# Editing an antibody Fv against an Aspergillus Ecp2 domain protein

Our target was the Ecp2 effector protein domain-containing protein from Aspergillus.

Target sequence: MRVNTVISSIAMLTTAVSGHSVNCWGKALHPDFHTLRQALGAVENGPDSAKADANSCTKVFCGRDMSIRYCNEGDKTRTMPMQNIMDSVKVIAHDCKTEYDGETVAGGVVDHPDHWSVVVQTEDDDCGYYGWDEYPLADL

Starting Fv, with VH and VL each numbered sequentially: VH: QVQLVQSGAEVKKPGASVKVSCKASGYMSFKYAIHWVRQAPGQGLEWMGYILLGTELKKYNEKFRGKATMTSDTSASTAYMELSSLRSDDTAVYYCARSDMSNLAMDYWGQGTTVTVSS VL: DIVMTQSPSTLSASVGDRVTITCKASQDISNDLAWYQQKPGKAPKLLISDATSLESGVPSRFSGSGSGTEFTLTISSLQPDDFATYFCQQNYHEPFTFGQGTKLEIK

The predicted pose of the binder on its target:
């Protein structure tokens, strides 16, 4: 039984989680919380996994002035179940939620000890994604 | 120890372009931003923007959009800033500086690159 | 853009003096403020982040205070090595603007 799978599928009240760490970025880099919920809703309805080459990132969402990236910090190409990426986004949304100019925002990075991370931040490139608001909002 | 080493001084004529490099050594992570800051002679500091090394994620001070183009080369651990259509008032020292993304304060700075634009 | 206004523009003081430099923001920036020291011909050096957090290796005679719109850098007992120009910078809202600088001259 993999620790990631158990933690992701079932809330374990007493189980020590892997040693992930969260760094909330400066507030100016936090996407709007409503937009983050929309982005996560789109990701939930997208591909089941994401692939990144060694020491590189791939965008799993990009649009509405924000992005979500899966980053592979290992030495080989790695495919990550999208559920693991979404769980990391939810950690950022929970731990880094704050107020900025009267709006609720959240952003930052979750680092995992097995050499991968998830990054949520504002993005100047709109990436051409305009249809993602068609999905149900994620429950955060 | 993190070090940022910039390319050497440049003398250019008006209308030319210049590309300044900033090589990070000793520690590399795409979770750090490389900022560009300019200082005209006898003047204060101006924030130009940042790039996230290895991802091409960028933020520009709108004052410099169109003048400055930031890029990176992850395999060389190097950030670049190109200044186009140089004018005499582009004469300045250009610094690169690193911040982690948590508080955006610039904790390590390059030595600066002097760009002189003269007729 | 958020305007950062430092005062005074130039300050003369003697070794051993307590020195205070003020930085005022044109809007509330929470505690998202850094202080830098720059000596002639050198790159700036980070002293303080998040308004009050002393950077590793910076002497304890340096301290920062304030939040919102008014911030202060204090040097409790001025040393000869403290001759420099000091800049504040906000990182609350892009562009991340600097104050105009305060030149500290040692008598």
């Amino acid at each position: 039984m993999r620790v990631n799978t158990v933690i992701s599928s079932i809330a374990m009240l007493t189980t020590a989680v892997s040693g992930h760490s969260v760094n909330c970025w400066g507030k100016a880099l936090h996407p709007d919380f409503h937009t983050l919920r929309q982005a996560l809703g789109a990701v939930e309805n997208g591909p089941d996994s994401a692939k990144a080459d060694a020491n590189s990132c791939t965008k799993v969402f990009c649009g509405r002035d924000m992005s979500i990236r899966y980053c592979n910090e290992g030495d080989k190409t790695r495919t990550m179940p999208m559920q693991n990426i979404m769980d990391s986004v939810k950690v950022i949304a929970h731990d880094c939620k704050t107020e900025y100019d009267g709006e609720t925002v959240a952003g930052g990075v979750v680092d995992h000890p097995d050499h991968w991370s998830v990054v949520v931040q504002t993005e100047d490139d709109d990436c051409g994604y305009y249809g993602w608001d068609e999905y149900p909002l994620a429950d955060l | 120890q993190v070090q940022l080493v910039q390319s050497g001084a440049e003398v250019k004529k008006p209308g030319a372009s210049v590309k300044v490099s900033c090589k990070a050594s000793g520690y590399m992570s795409f979770k750090y931003a490389i900022h560009w800051v300019r200082q005209a002679p006898g003047q204060g500091l101006e924030w130009m923007g940042y790039i996230l090394l290895g991802t091409e994620l960028k933020k520009y001070n709108e004052k410099f959009r169109g003048k400055a183009t930031m890029t990176s080369d992850t395999s060389a651990s190097t950030a670049y800033m190109e200044l186009s259509s140089l004018r005499s008032d582009d004469t300045a020292v250009y610094y690169c500086a690193r911040s982690d993304m948590s508080n955006l304060a610039m904790d390590y700075w390059g030595q600066g690159t002097t760009v002189t634009v003269s007729s | 853009d958020i305007v950062m206004t430092q005062s005074p523009s130039t300050l003369s003081a003697s070794v051993g003096d307590r020195v205070t430099i003020t930085c005022k923001a044109s809007q509330d920036i929470s505690n998202d403020l850094a202080w830098y020291q720059q000596k002639p011909g050198k790159a700036p050096k980070l002293l303080i982040s998040d308004a009050t957090s002393l950077e590793s290796g910076v002497p304890s005679r340096f301290s920062g205070s304030g939040s919102g719109t008014e911030f202060t850098l204090t040097i409790s007992s001025l040393q000869p090595d403290d001759f420099a120009t000091y800049f504040c910078q906000q990182n609350y809202h892009e562009p991340f603007t600097f104050g105009q600088g305060t030149k500290l001259e040692i008598k």

Every structure and outcome you will meet here was predicted, and none was measured.

## 1. VL Asp32Tyr

The first mutant, VL Asp32Tyr, brought a large predicted loss against the starting design. In CDR-L1, the aspartate had formed a salt bridge with the target's Lys27. With tyrosine there, the antibody could not be placed reliably on the target. A bulky, neutral ring was probably a poor substitute for a negative charge beside that lysine, and the start remained the running best.

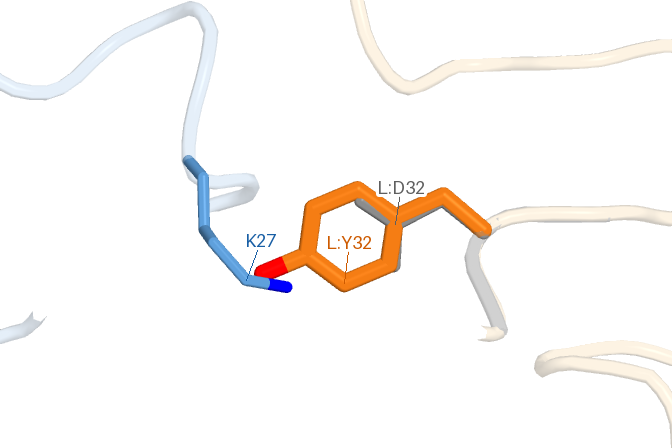
VL Asp32Tyr is laid onto the earlier pose beside target Lys27, with the old side chain gray, the new one orange and the target blue. Here and below, any dashes link polar atoms that lie close in one sampled model; the discussion ignores those that don't recur across predictions.

## 2. VH Phe30Asn + VH Lys59Asn

With VH Phe30Asn + VH Lys59Asn, predicted binding was far weaker. The phenylalanine, in CDR-H1, had rested against target Cys57, Cys71, Glu73 and Val119, a largely nonpolar patch. The lysine, in CDR-H2, had made a hydrogen bond to target Thr122 and a salt bridge with Asp124. No dependable arrangement emerged for this mutant. Since a ring and a charge disappeared together, we cannot divide the blame. Neither edit was kept.

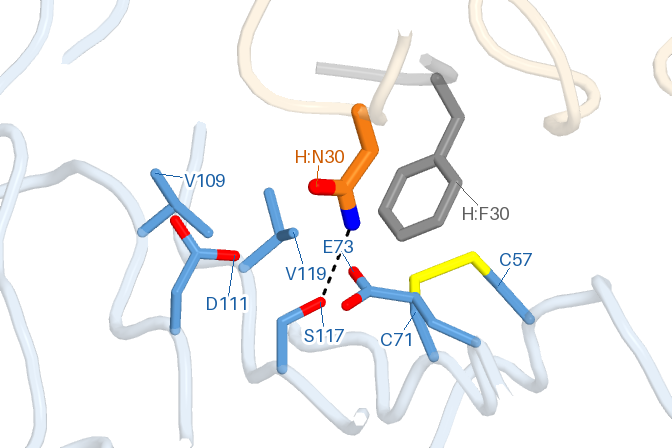
VH Phe30Asn is shown with target Cys57, Cys71, Glu73 and Val119.

## 3. VH Lys59Gln

On its own, VH Lys59Gln was predicted to be harmful. Glutamine only grazed target Thr122, Glu123 and Asp124, without the lysine's hydrogen bond or salt bridge. That suggests this acidic stretch needed the reach and positive charge of lysine, which stayed.

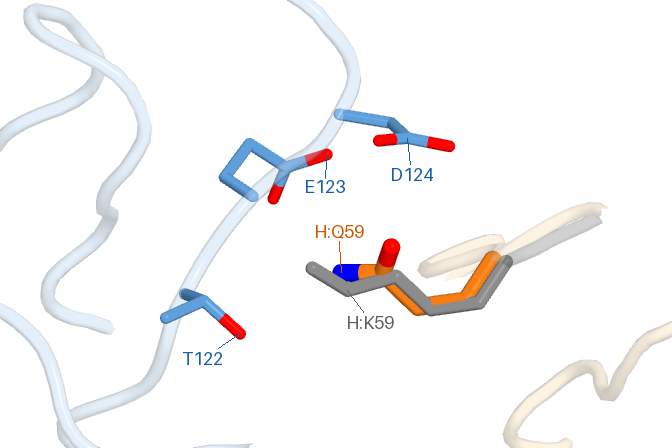
VH Lys59Gln appears beside target Thr122, Glu123 and Asp124.

## 4. VL Tyr92Leu + VL Phe96Ile

Predicted affinity fell sharply with VL Tyr92Leu + VL Phe96Ile, both in CDR-L3. The tyrosine had lain against target Tyr100 and Asp101, with hydrogen bonds to both, while the phenylalanine had touched target Ala28. The mutant's placement was too uncertain to show new contacts. Aliphatic side chains offer neither flat faces nor a hydroxyl, which may explain the result, though either edit could have been responsible. Both were dropped.

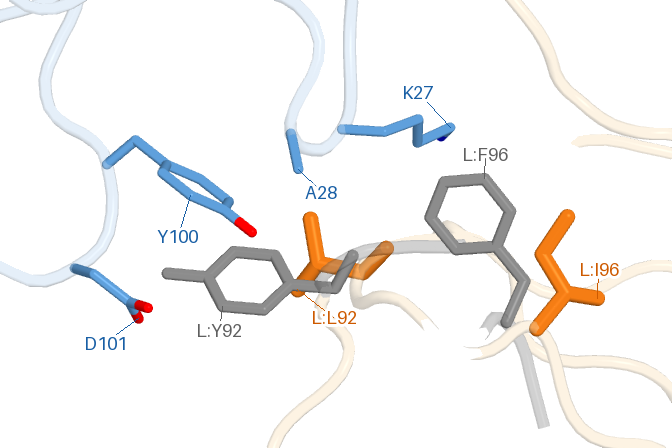
VL Tyr92Leu + VL Phe96Ile are drawn with target Lys27, Ala28, Tyr100 and Asp101.

## 5. VH Leu57Thr + VL His93Tyr

Next came VH Leu57Thr + VL His93Tyr, a predicted gain that became the running best. In CDR-H2, the leucine had sat among target Arg69, Gln121 and Glu123, polar company for a greasy side chain. Threonine instead hydrogen-bonded to Gln121 and touched target Leu29. In CDR-L3, the histidine had hydrogen-bonded to target Tyr100 and Asp101; tyrosine kept a bond to Asp101 and leaned against it.

The whole antibody also shifted. VH Lys31 met target Asn23, VH Leu52 met target Trp25, and VH Thr55 gained a hydrogen bond to target Gln121. Meanwhile VH Phe30 and Lys31 let go of target Glu73, and VH Tyr50 left target Leu29. A better polar match near Gln121 is plausible, but neither edit can take the credit alone.

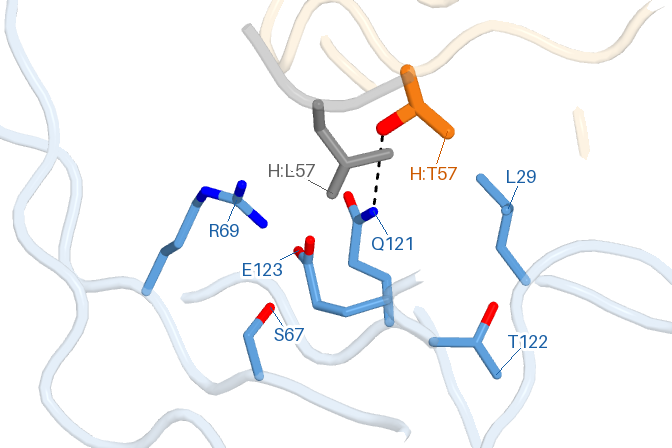
VH Leu57Thr is shown among target Leu29, Arg69, Gln121 and Glu123.

## 6. VL Tyr92Val

Against the new running best, VL Tyr92Val weakened predicted binding. Valine still touched target Tyr100, but the backbone hydrogen bond to that residue was gone. Valine branches close to the main chain, so it may have nudged the loop out of line. VH Phe30 regained contact with target Glu73, yet the edit was set aside.

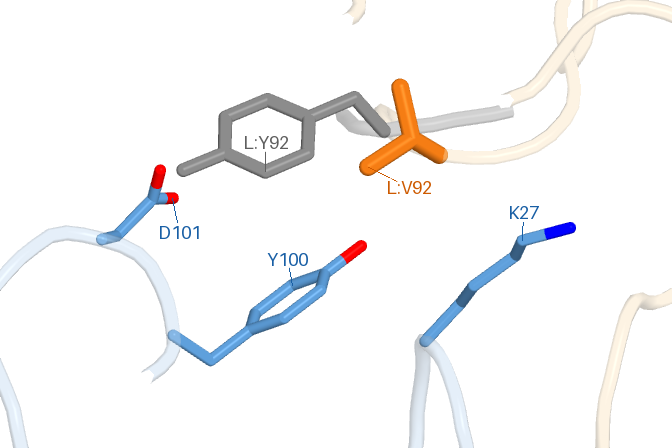
VL Tyr92Val appears with target Lys27, Tyr100 and Asp101.

## 7. VH Leu104Ile

VH Leu104Ile, in CDR-H3, gave a predicted loss. In the running best, the leucine had lain against target Arg2 and Lys27, whereas isoleucine found no lasting partner. Elsewhere, VH Leu52 lost target Trp25, VH Thr57 lost target Leu29, and VL Tyr92 no longer nestled against target Tyr100. These side chains are isomers, so the likely cause was shape: moving a branch seems to have unsettled several loops. Leucine stayed.

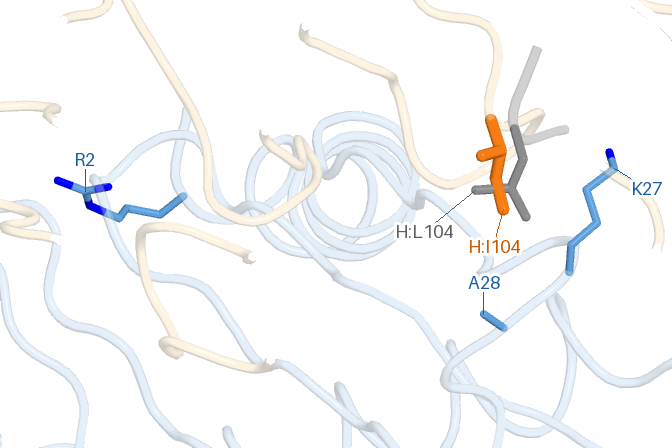
VH Leu104Ile is drawn near target Arg2, Lys27 and Ala28.

## 8. VH Lys31Arg

Predicted affinity fell with VH Lys31Arg, in CDR-H1. The lysine had touched target Asn23. Arginine kept that contact, reached target Val109 and formed a salt bridge with Asp111, while neighbouring VH Phe30 traded target Val119 for Glu73. You might have expected an added salt bridge to help, and the contacts do not readily explain the result. The edit was discarded.

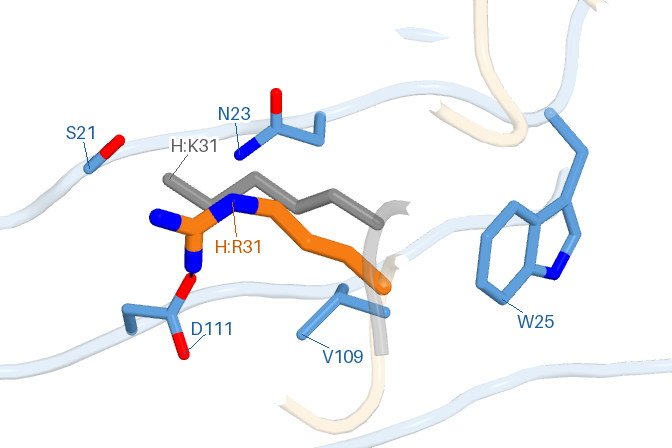
VH Lys31Arg is shown with target Asn23, Trp25, Val109 and Asp111.

## 9. VH Tyr27Asn + VH Lys31Asn

The CDR-H1 pair VH Tyr27Asn + VH Lys31Asn was predicted to be helpful, and both edits entered the running best. VH position 27 had no persistent contact with the target before or after. VH Asn31 stayed against target Asn23, added Val109 and hydrogen-bonded to Trp25. VH Phe30 also recovered target Glu73, and VH Asn103 gained a backbone hydrogen bond to target Lys27. A short, neutral amide may have fitted better than lysine, although an indirect effect from position 27 remains possible.

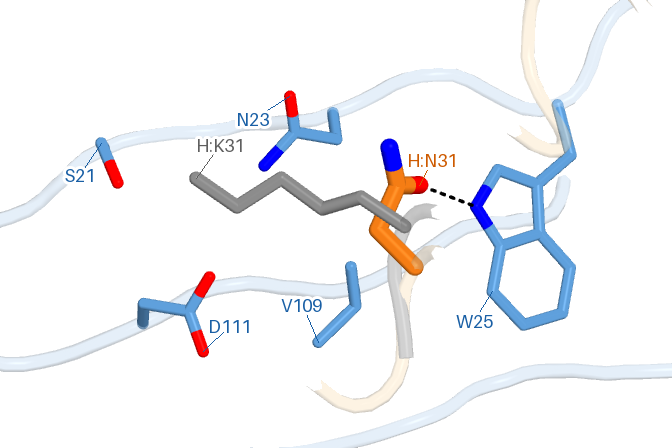
VH Lys31Asn appears among target Asn23, Trp25, Val109 and Asp111.

## 10. VL Asp32Ile

Predicted binding was much weaker with VL Asp32Ile. The aspartate had still been resting against target Lys27 in a salt bridge, and without it no convincing complex emerged. Both an aromatic and an aliphatic replacement had now fared badly, which points to the charge as the feature that mattered. Aspartate was retained.

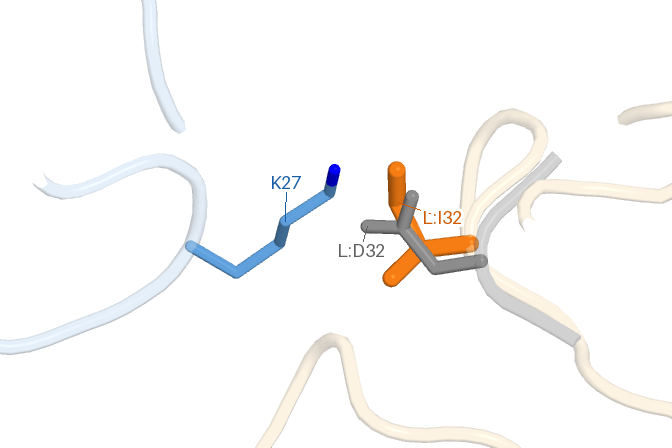
VL Asp32Ile is drawn beside target Lys27.

## 11. VL Asp50Glu

In CDR-L2, VL Asp50Glu was predicted to be harmless, leaving things about level. This aspartate also formed a salt bridge with target Lys27, and the longer glutamate preserved it while lying against the lysine. VL Tyr92 gained a hydrogen bond to the backbone of target Asp101, but VH Asn103 lost its bond to target Lys27. Either acid apparently served, and the running best kept aspartate.

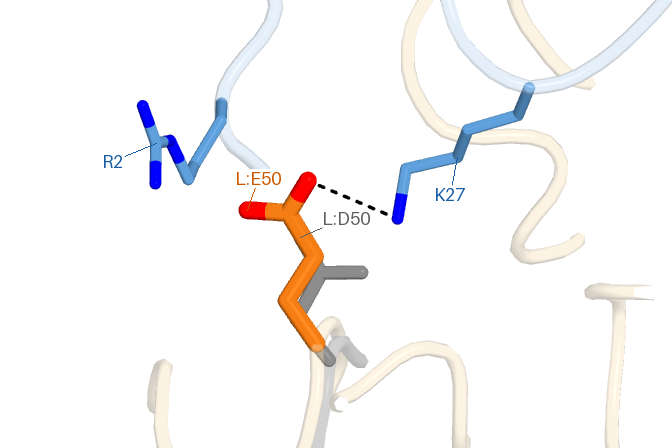
VL Asp50Glu is shown with target Arg2 and Lys27.

## 12. VL Tyr92Arg

With VL Tyr92Arg, predicted affinity rose, giving a new running best. Like tyrosine, arginine lay against target Tyr100 and held the backbone hydrogen bond that valine had lost. It also added a salt bridge with target Asp101. Its long stem probably stood in for the ring while its charged tip met the acid. Farther away, VH Phe30 picked up target Ser117 and VH Leu104 lost target Lys27.

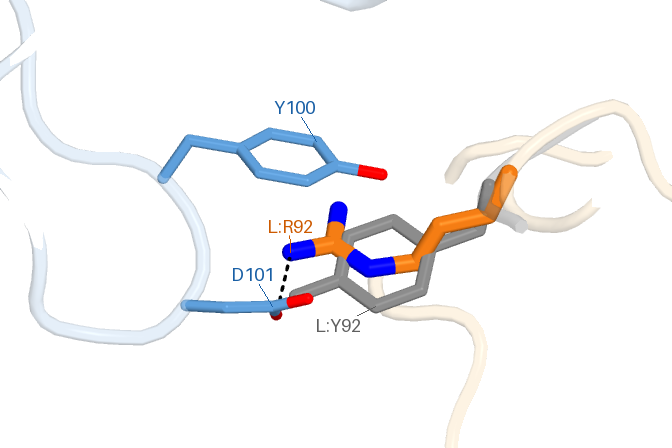
VL Tyr92Arg appears beside target Tyr100 and Asp101.

## 13. VH Phe30Trp

VH Phe30Trp was predicted to be harmful. Phenylalanine had contacted target Cys57, Cys71, Glu73, Ser117 and Val119. Tryptophan stayed against the cysteines and Glu73, even hydrogen-bonding to the latter, but lost Ser117 and Val119. The larger ring presumably sat less snugly, and the new bond did not seem to compensate. Phenylalanine remained.

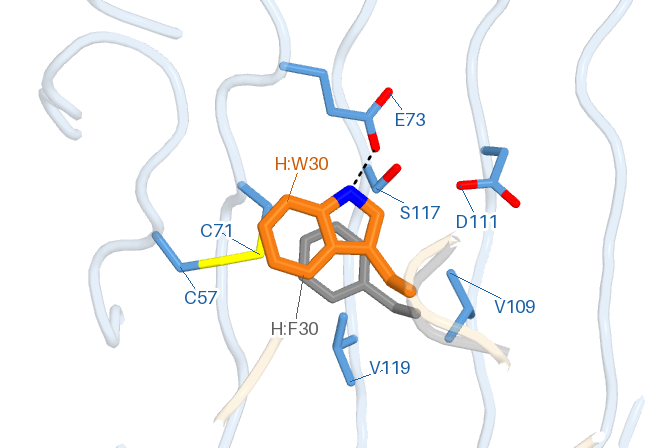
VH Phe30Trp is drawn among target Cys57, Cys71, Glu73, Ser117 and Val119.

## 14. VH Asn31His

Predicted binding grew stronger with VH Asn31His, and the edit was kept. Asparagine had touched target Asn23 and hydrogen-bonded to Trp25. Histidine instead settled against target Cys71, Val109 and Val119, with a hydrogen bond to Ser117. Its neighbour VH Phe30 left target Cys57, Cys71 and Ser117 for Asn55, which framework residue VH Ser75 now touched too, and VH Thr55 reached target Val119. A compact ring with polar nitrogens seems well suited to a nonpolar patch bordered by a serine.

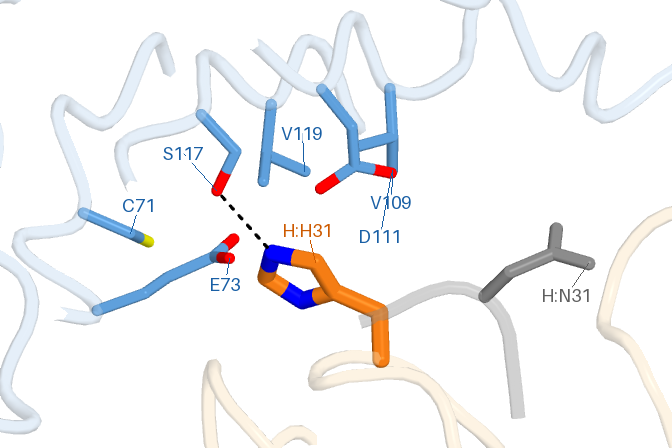
VH Asn31His is shown with target Cys71, Val109, Ser117 and Val119, the old binder laid onto the new pose.

## The overall best design

That mutant was the overall best, carrying VH Tyr27Asn + VH Lys31His + VH Leu57Thr + VL Tyr92Arg + VL His93Tyr. It showed a large predicted gain over the start, with a confidently modelled interface.

Final Fv: VH: QVQLVQSGAEVKKPGASVKVSCKASGNMSFHYAIHWVRQAPGQGLEWMGYILLGTETKKYNEKFRGKATMTSDTSASTAYMELSSLRSDDTAVYYCARSDMSNLAMDYWGQGTTVTVSS VL: DIVMTQSPSTLSASVGDRVTITCKASQDISNDLAWYQQKPGKAPKLLISDATSLESGVPSRFSGSGSGTEFTLTISSLQPDDFATYFCQQNRYEPFTFGQGTKLEIK

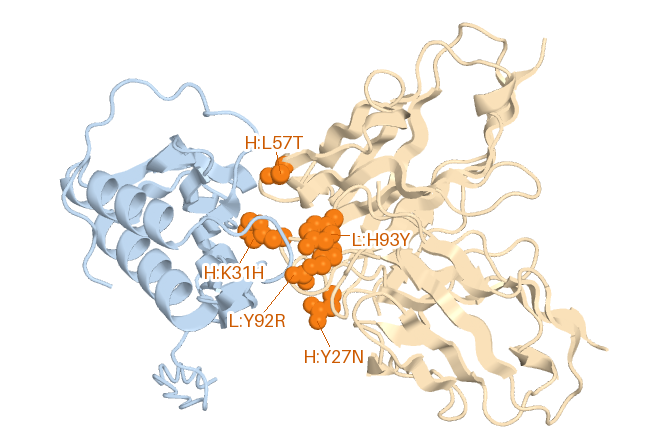
The whole final complex has the target in pale blue, the binder in pale orange and side chains that differ from the start as orange spheres.

## What this target wants from a binder

So what should you take away? First, the predictions favored matching charges at particular sites: acids at VL 32 and VL 50 for target Lys27, lysine at VH 59 for target Asp124, and arginine at VL 92 for target Asp101, with its backbone bond to Tyr100 intact.

Second, they favored moderately sized rings in CDR-H1: histidine at VH 31 against target Cys71, Val109 and Val119, and phenylalanine beside it at VH 30. Threonine at VH 57 and tyrosine at VL 93, hydrogen-bonding to target Gln121 and Asp101 respectively, were favored as a pair. VH Leu52 and Met101 covered target Trp25, though neither was varied.

Finally, the predictions argued against removing the charge at VL 32 or VH 59, against branching near the backbone at VL 92 or VH 104, and against tryptophan at VH 30 or arginine at VH 31. At those last two positions, they appeared to favor a side chain that fitted over a larger one offering an extra polar bond.